Researcher: The target is the DNA replication/recombination mediator RecO N-terminal domain-containing protein from Metamycoplasma hominis.

Target sequence: MEFELSGIVINKQNVNEFDEIISLLTNKGIQRIFCPGVNKTNSKNGPSILILNLVNCEVIKSETRNLLPRLKTASLIKNFPTDYRLLNIANDLKTFFNCLDNCNNINLIKEYEHCLDFILSKSDKVEAYLLFLVVSSLGFKPNLNSCIECNNVENIVDFKLYKGGFLCSMHSNIVNADVSLLRSWYWINKKFEQFDLNCSNLNAIKINNELKMFLYDNNIIYR

Starting minibinder: MRHLSPDERGMRLLDIAEGPVDDDFFAFVIELEELAETEERQDMVDFLMLVFGPQVREYERRMS

The predicted pose of the binder on its target:
Amino acid sequence: MEFELSGIVINKQNVNEFDEIISLLTNKGIQRIFCPGVNKTNSKNGPSILILNLVNCEVIKSETRNLLPRLKTASLIKNFPTDYRLLNIANDLKTFFNCLDNCNNINLIKEYEHCLDFILSKSDKVEAYLLFLVVSSLGFKPNLNSCIECNNVENIVDFKLYKGGFLCSMHSNIVNADVSLLRSWYWINKKFEQFDLNCSNLNAIKINNELKMFLYDNNIIYR
Amino acid sequence: MRHLSPDERGMRLLDIAEGPVDDDFFAFVIELEELAETEERQDMVDFLMLVFGPQVREYERRMS
């Protein structure tokens, strides 16, 4: 059976001198694909399946044997830039994208394609935006419209991802609200361009740290 | 604020959102709530009311 799969290349493993198994993050989870001959010097498919590239794969799967789909053709949709300034972000994305098996990744993959246009110039904001979509794909999307404890829509003073979202003055010990940070959390669930306008680079870094701490603390337990 | 073009109101909103939280701030929030012409401006009003709603309503009561 032949069919197409689009997704993000999140892992590669050599099988032998010329062949690899890749992991493709798809709309439905992680699909491993056997890729014959991709390490050969003049490989047609090798340049397309580099880590964090967004690709369309035509694959062949046996209907009777329990074998991995075999790569027939890979077509590059959009590449991840090769720039040393992106090494840490790339490692973070690989780490957390590999947690998204059996998840609905439709929004993440759609926004990934769009966000790659901005990753060199707005790297901290892109990372925050994409990691929020990872948290959302895992089923932990926070409440950004009311207090998570009482549903009050007024006097929001705090955000705690581990509690599930915004908190009002009755359910937080915060004396002085960090309004700019609350603003950044509110817009992270909107279009990237609107998030960019409403989030400073400093706040993107703070959000990145909170998202990564949450993912480390919860991903091992829930995976 | 009503005499301003949509683009001029957008620029003014960004200035107010970054400025001091005073009676001028609350007055602009009320005006924007009445004029919310785009999804982006409605989102800003919704956020500002989540954080400052009671203070905006107190200001509104004082000016009635």

Modeller: All structures here are computed, and every verdict on binding comes from a predicted interface score rather than a measurement.

Researcher: Round 1 combines E40D, D43T and M44A in the binder's third helix. What happens?

Modeller: The modelled interface deteriorates sharply, leaving no reliable placement for the binder. In the parent, Glu40 grazes the target's Gln194, Asp43 and Met44 lie against its Trp187, and Asp43 forms a salt bridge with its Lys190. Threonine removes that charge and alanine most of the methionine's bulk. Either could matter, but this round cannot separate the mutations.

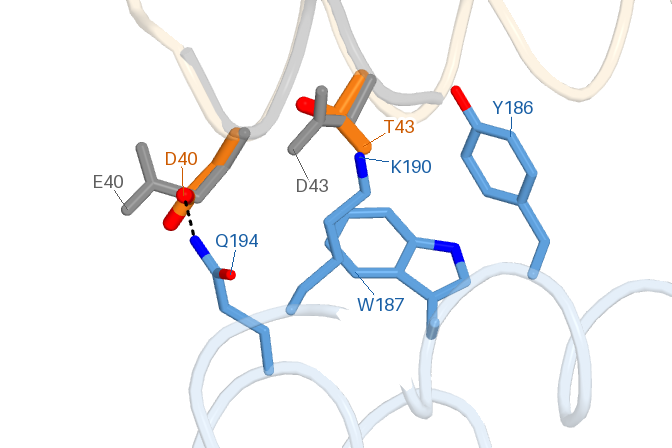
D43T and E40D beside target Tyr186, Trp187, Lys190 and Gln194, with old side chains gray, new ones orange and target residues blue. Only one of the repeated predictions is pictured each time, with dashes for its possible hydrogen bonds; the description keeps to bonds found in a majority of the models.

Researcher: What about M49F, on the same helix?

Modeller: It comes out level in the prediction. Methionine and phenylalanine both merely brush the target's Val153 and Glu154, so the ring seems to find little extra to grip. Met49 stays.

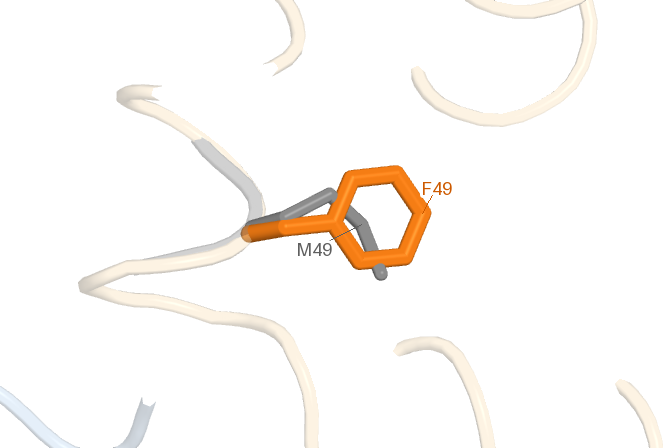
M49F, with no target residue close enough to draw.

Researcher: And F28Y, in the second helix?

Modeller: Predicted binding is essentially unchanged, and the parent stands. Neither ring keeps up any contact with the target, so the added hydroxyl has no evident partner there.

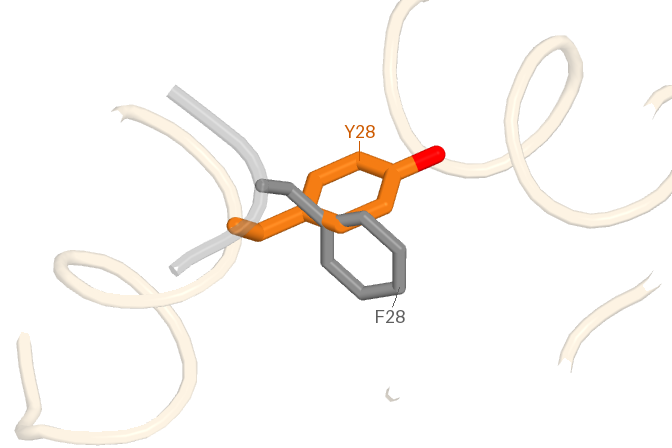
F28Y, with no target residue in drawing range.

Researcher: Round 4 adds a hydroxyl on the third helix, with F47Y.

Modeller: That variant is predicted to bind far more weakly and cannot be docked with confidence. The binder's Phe47 nestles among target Val179, Leu182, Arg183, Tyr186 and Trp187. This largely nonpolar pocket may have neither room nor a hydrogen-bond partner for a hydroxyl.

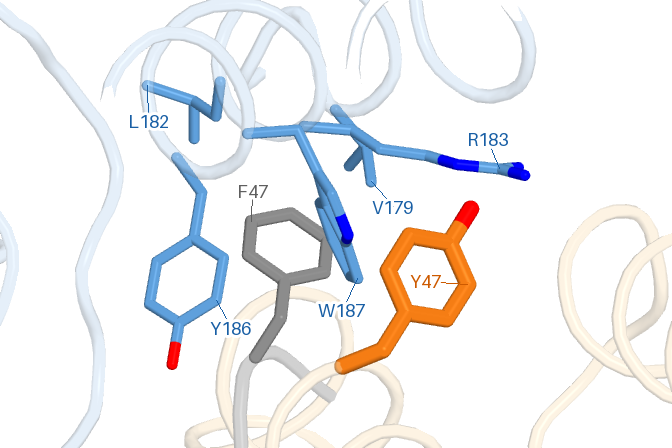
F47Y laid onto the parent's pose, among target Val179, Leu182, Arg183, Tyr186 and Trp187.

Researcher: How does F47L compare?

Modeller: It is greatly inferior to the parent by the score, again without a dependable pose. Leucine is hydrophobic, but smaller and branched, and probably cannot fill the space as a flat ring does. Phe47 remains.

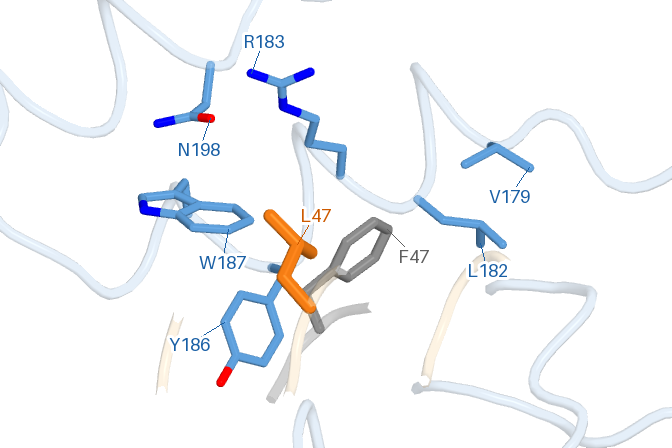
F47L overlaid on the parent's pose, with target Val179, Leu182, Arg183, Tyr186, Trp187 and Asn198.

Researcher: Round 6 brings E40S, F47G and F52V together.

Modeller: The prediction puts it far behind, with the binder's position unresolved. Glycine would empty the Phe47 pocket, which fits the earlier results there. However, the mutations also shrink Phe52, which rests on target Val179, and Glu40, near target Gln194, so the blame cannot be assigned.

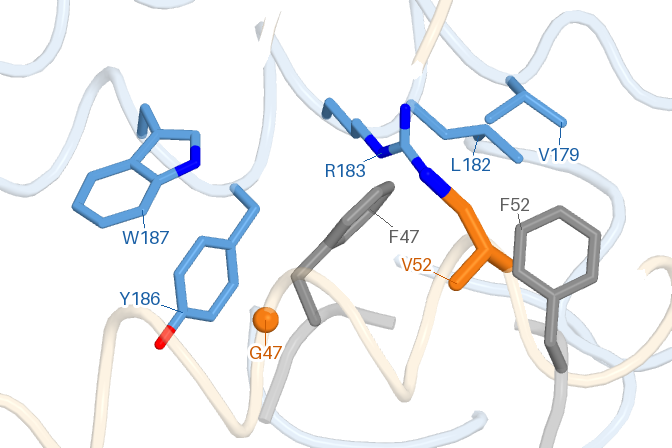
F47G and F52V, with target Val179, Leu182, Arg183, Tyr186 and Trp187.

Researcher: What do F28Y, M49F and P54G do in combination?

Modeller: The modelled interface improves, and this becomes the parent. Tyr28 still has no lasting contact, and Phe49 only skims the target. Pro54 lies against target Glu154 and Asn155, whereas Gly54 makes a backbone-to-backbone hydrogen bond with Glu154, and neighbouring Gly53 gains one too.

Proline lacks a backbone NH and restricts the chain. Glycine supplies that NH and may let the chain settle against the target's loop. Since the other mutations are neutral individually, P54G is the likeliest cause, though it is not tested alone.

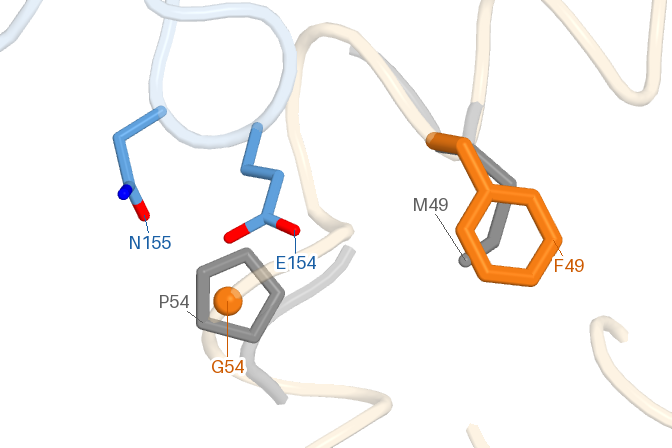
P54G and M49F, with target Glu154 and Asn155.

Researcher: Round 8 makes V51A in that parent.

Modeller: It is predicted to bind much more weakly, and no convincing complex emerges. The binder's Val51 only lightly touches target Glu154, Asn155, Ile156, Val179 and Leu182. Those residues span a loop and a helix, so valine may plug a gap between them that alanine leaves open. Even light contacts can apparently matter.

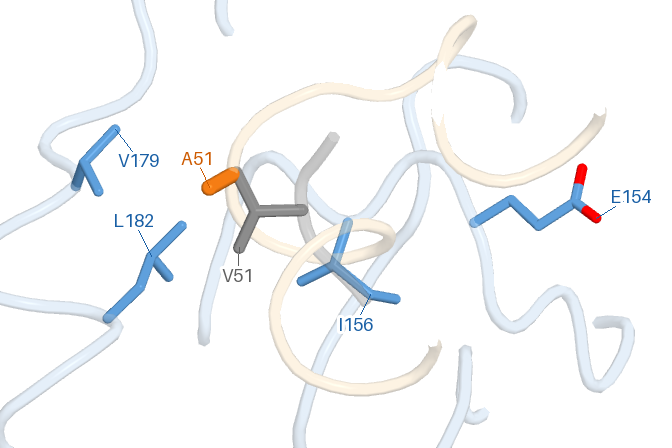
V51A laid onto the parent's pose, near target Glu154, Ile156, Val179 and Leu182.

Researcher: What about A17L, E40N and F47M?

Modeller: That set is far inferior by the score, with no trustworthy pose. The parent's Ala17, in the first helix, sits just within reach of target Val179 and Arg183, and its Glu40 now leans on Gln194. Flexible methionine may be a poor substitute for the Phe47 ring, but crowding by Leu17 or the change at position 40 could contribute.

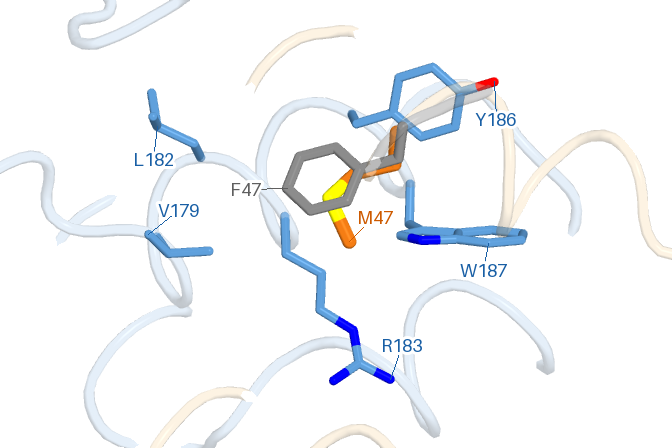
F47M among target Val179, Leu182, Arg183, Tyr186 and Trp187.

Researcher: Round 10 is L50Y.

Modeller: The modelled interface deteriorates severely, and the binding arrangement becomes uncertain. Leu50 fits against target Asn145, Val153, Ile156 and Tyr186, while its backbone hydrogen-bonds to the backbones of Asn155 and Ile156. Tyrosine is plausibly too long for this recess, and pushing the chain away would also cost those bonds.

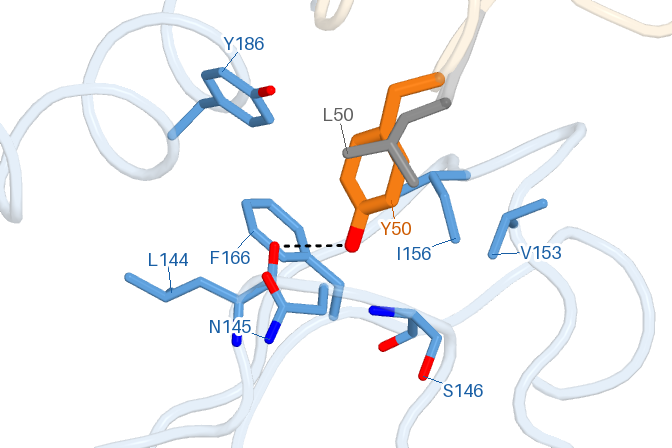
L50Y with target Leu144, Asn145, Ser146, Val153, Ile156, Phe166 and Tyr186.

Researcher: What does E40D do by itself?

Modeller: It ties with the parent in the prediction and is not carried forward. Asp40 keeps the contact with target Gln194 and adds a hydrogen bond to it, for no net gain. This suggests that D43T, M44A or both account for round 1, although the parent differs.

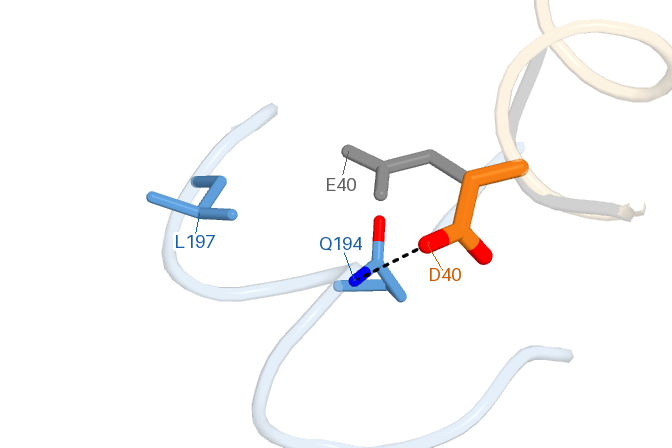
E40D beside target Gln194 and Leu197.

Researcher: Round 12 combines L14F, D43Y and G54E.

Modeller: It comes out far behind in the prediction, lacking a credible pose. Leu14, in the first helix, grazes target Arg183 and Leu197. Tyr43 cannot form the salt bridge to target Lys190, and Glu54 puts a negative charge near target Glu154 while sacrificing glycine's flexibility. Any of these changes might contribute.

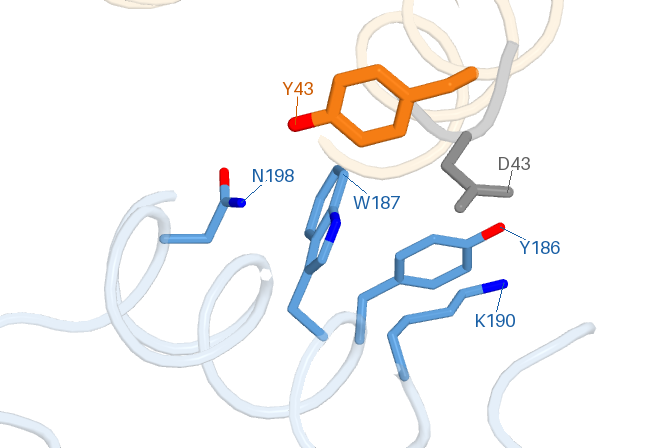
D43Y overlaid on the parent's pose, with target Tyr186, Trp187, Lys190 and Asn198.

Researcher: And D43F alone?

Modeller: The binder is predicted to bind far more weakly and has no well-defined placement. Although Asp43 touches the target's aromatic Trp187, a ring is no substitute. Every replacement tried here removes the charge that pairs with Lys190, so that salt bridge probably matters, though phenylalanine may also crowd the site.

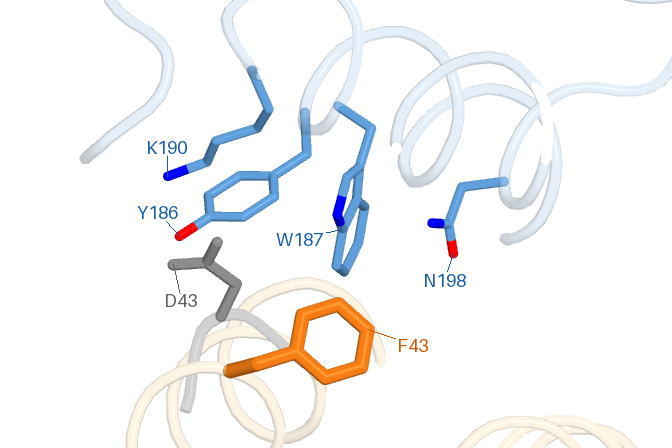
D43F laid onto the parent's pose, near target Tyr186, Trp187, Lys190 and Asn198.

Researcher: How do L14N, E40K and V51Y fare?

Modeller: By the score they are greatly inferior, and the pose is unreliable. Asn14 makes a hydrophobic position near target Leu197 polar, Lys40 reverses the charge beside target Gln194, and Tyr51 may overfill the gap that valine occupies. Their effects cannot be disentangled, and the parent is retained.

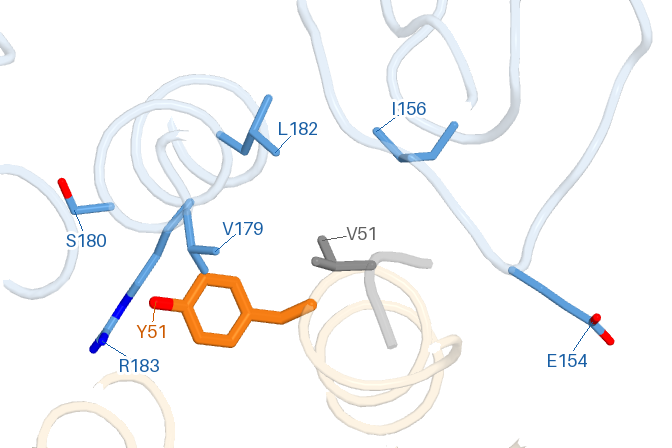
V51Y overlaid on the parent's pose, with target Glu154, Ile156, Val179, Ser180, Leu182 and Arg183.

Researcher: Round 15 is R41Q, in the third helix.

Modeller: This design is predicted to bind more tightly and becomes the parent. Neither Arg41 nor Gln41 holds a contact with the target, so contacts do not explain the gain. Removing a positive charge might suit a site bearing Arg183 and Lys190, but that is conjecture.

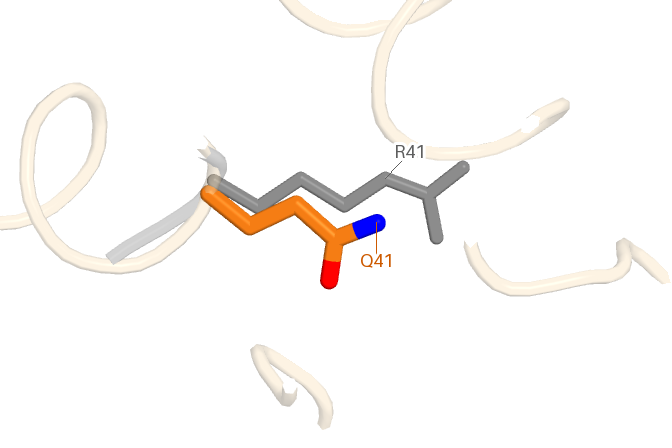
R41Q, with no target residue near enough to show.

Researcher: What about P20E, in the loop after the first helix?

Modeller: The modelled interface improves greatly, and the mutation is kept. Neither residue at position 20 steadily touches the target, but the first helix gains contacts. Its Leu14 now rests on target Trp187, Asp15 forms a salt bridge with Arg183, and Glu18 lies against Ser180. Replacing the rigid proline may let that helix seat more closely, and the added negative charge could also help.

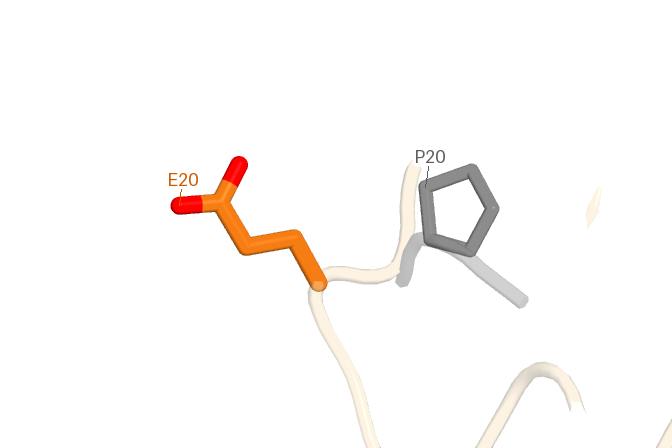
P20E, with no target residue close enough to draw.

Researcher: Round 17 tries F49Y.

Modeller: The prediction is about even, so Phe49 stays. Tyrosine brushes target Val153 and Glu154 just as phenylalanine and methionine do, suggesting a tolerant position at the rim.

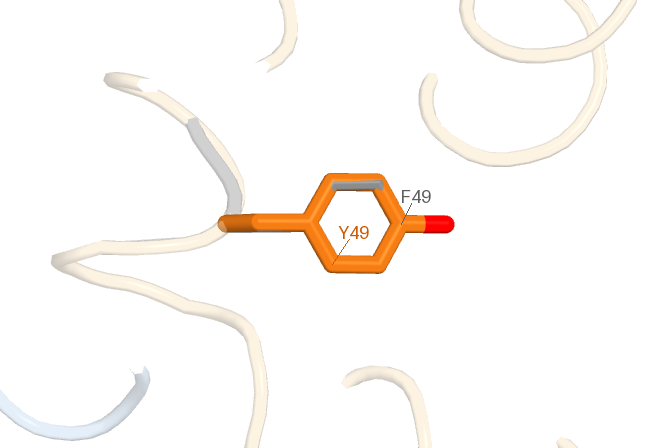
F49Y, with no target residue in drawing range.

Researcher: Which design is best overall?

Modeller: The one from round 16, carrying P20E, F28Y, R41Q, M49F and P54G. It is predicted to bind much more tightly than the start, with a confidently modelled interface.

Final sequence: MRHLSPDERGMRLLDIAEGEVDDDFFAYVIELEELAETEEQQDMVDFLFLVFGGQVREYERRMS

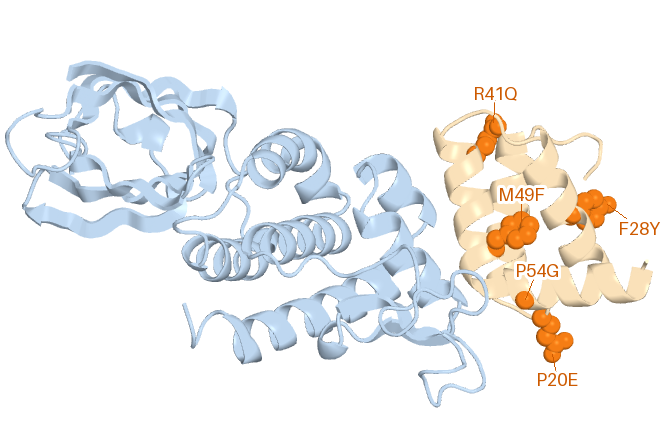
The whole final complex, with the target pale blue, the binder pale orange and side chains that differ from the start as orange spheres.

Researcher: What does this target want from a binder?

Modeller: The predictions favor a closely fitted hydrophobic core: phenylalanine at binder position 47 against target Val179, Leu182, Arg183, Tyr186 and Trp187, leucine at 50 and valine at 51. Binder Met44 and Leu14 cover target Trp187, and Met11 meets Leu197, though their individual contributions are untested.

Around that core, they favor complementary charges: binder Asp43 for target Lys190, Asp15 and Glu18 for Arg183, and Arg57 for Glu154. The target's loop from Glu154 to Ile156 offers backbone hydrogen bonds, taken up by binder Leu50, Gly53 and Gly54. Away from direct contact, glutamate at binder position 20 and glutamine at 41 are preferred, while 28 and 49 tolerate the swaps tried.

The predictions argue against a hydroxyl or a smaller side chain at binder position 47, a bulky ring at 50, trimming Val51, and trading the charge at 43 for an aromatic group.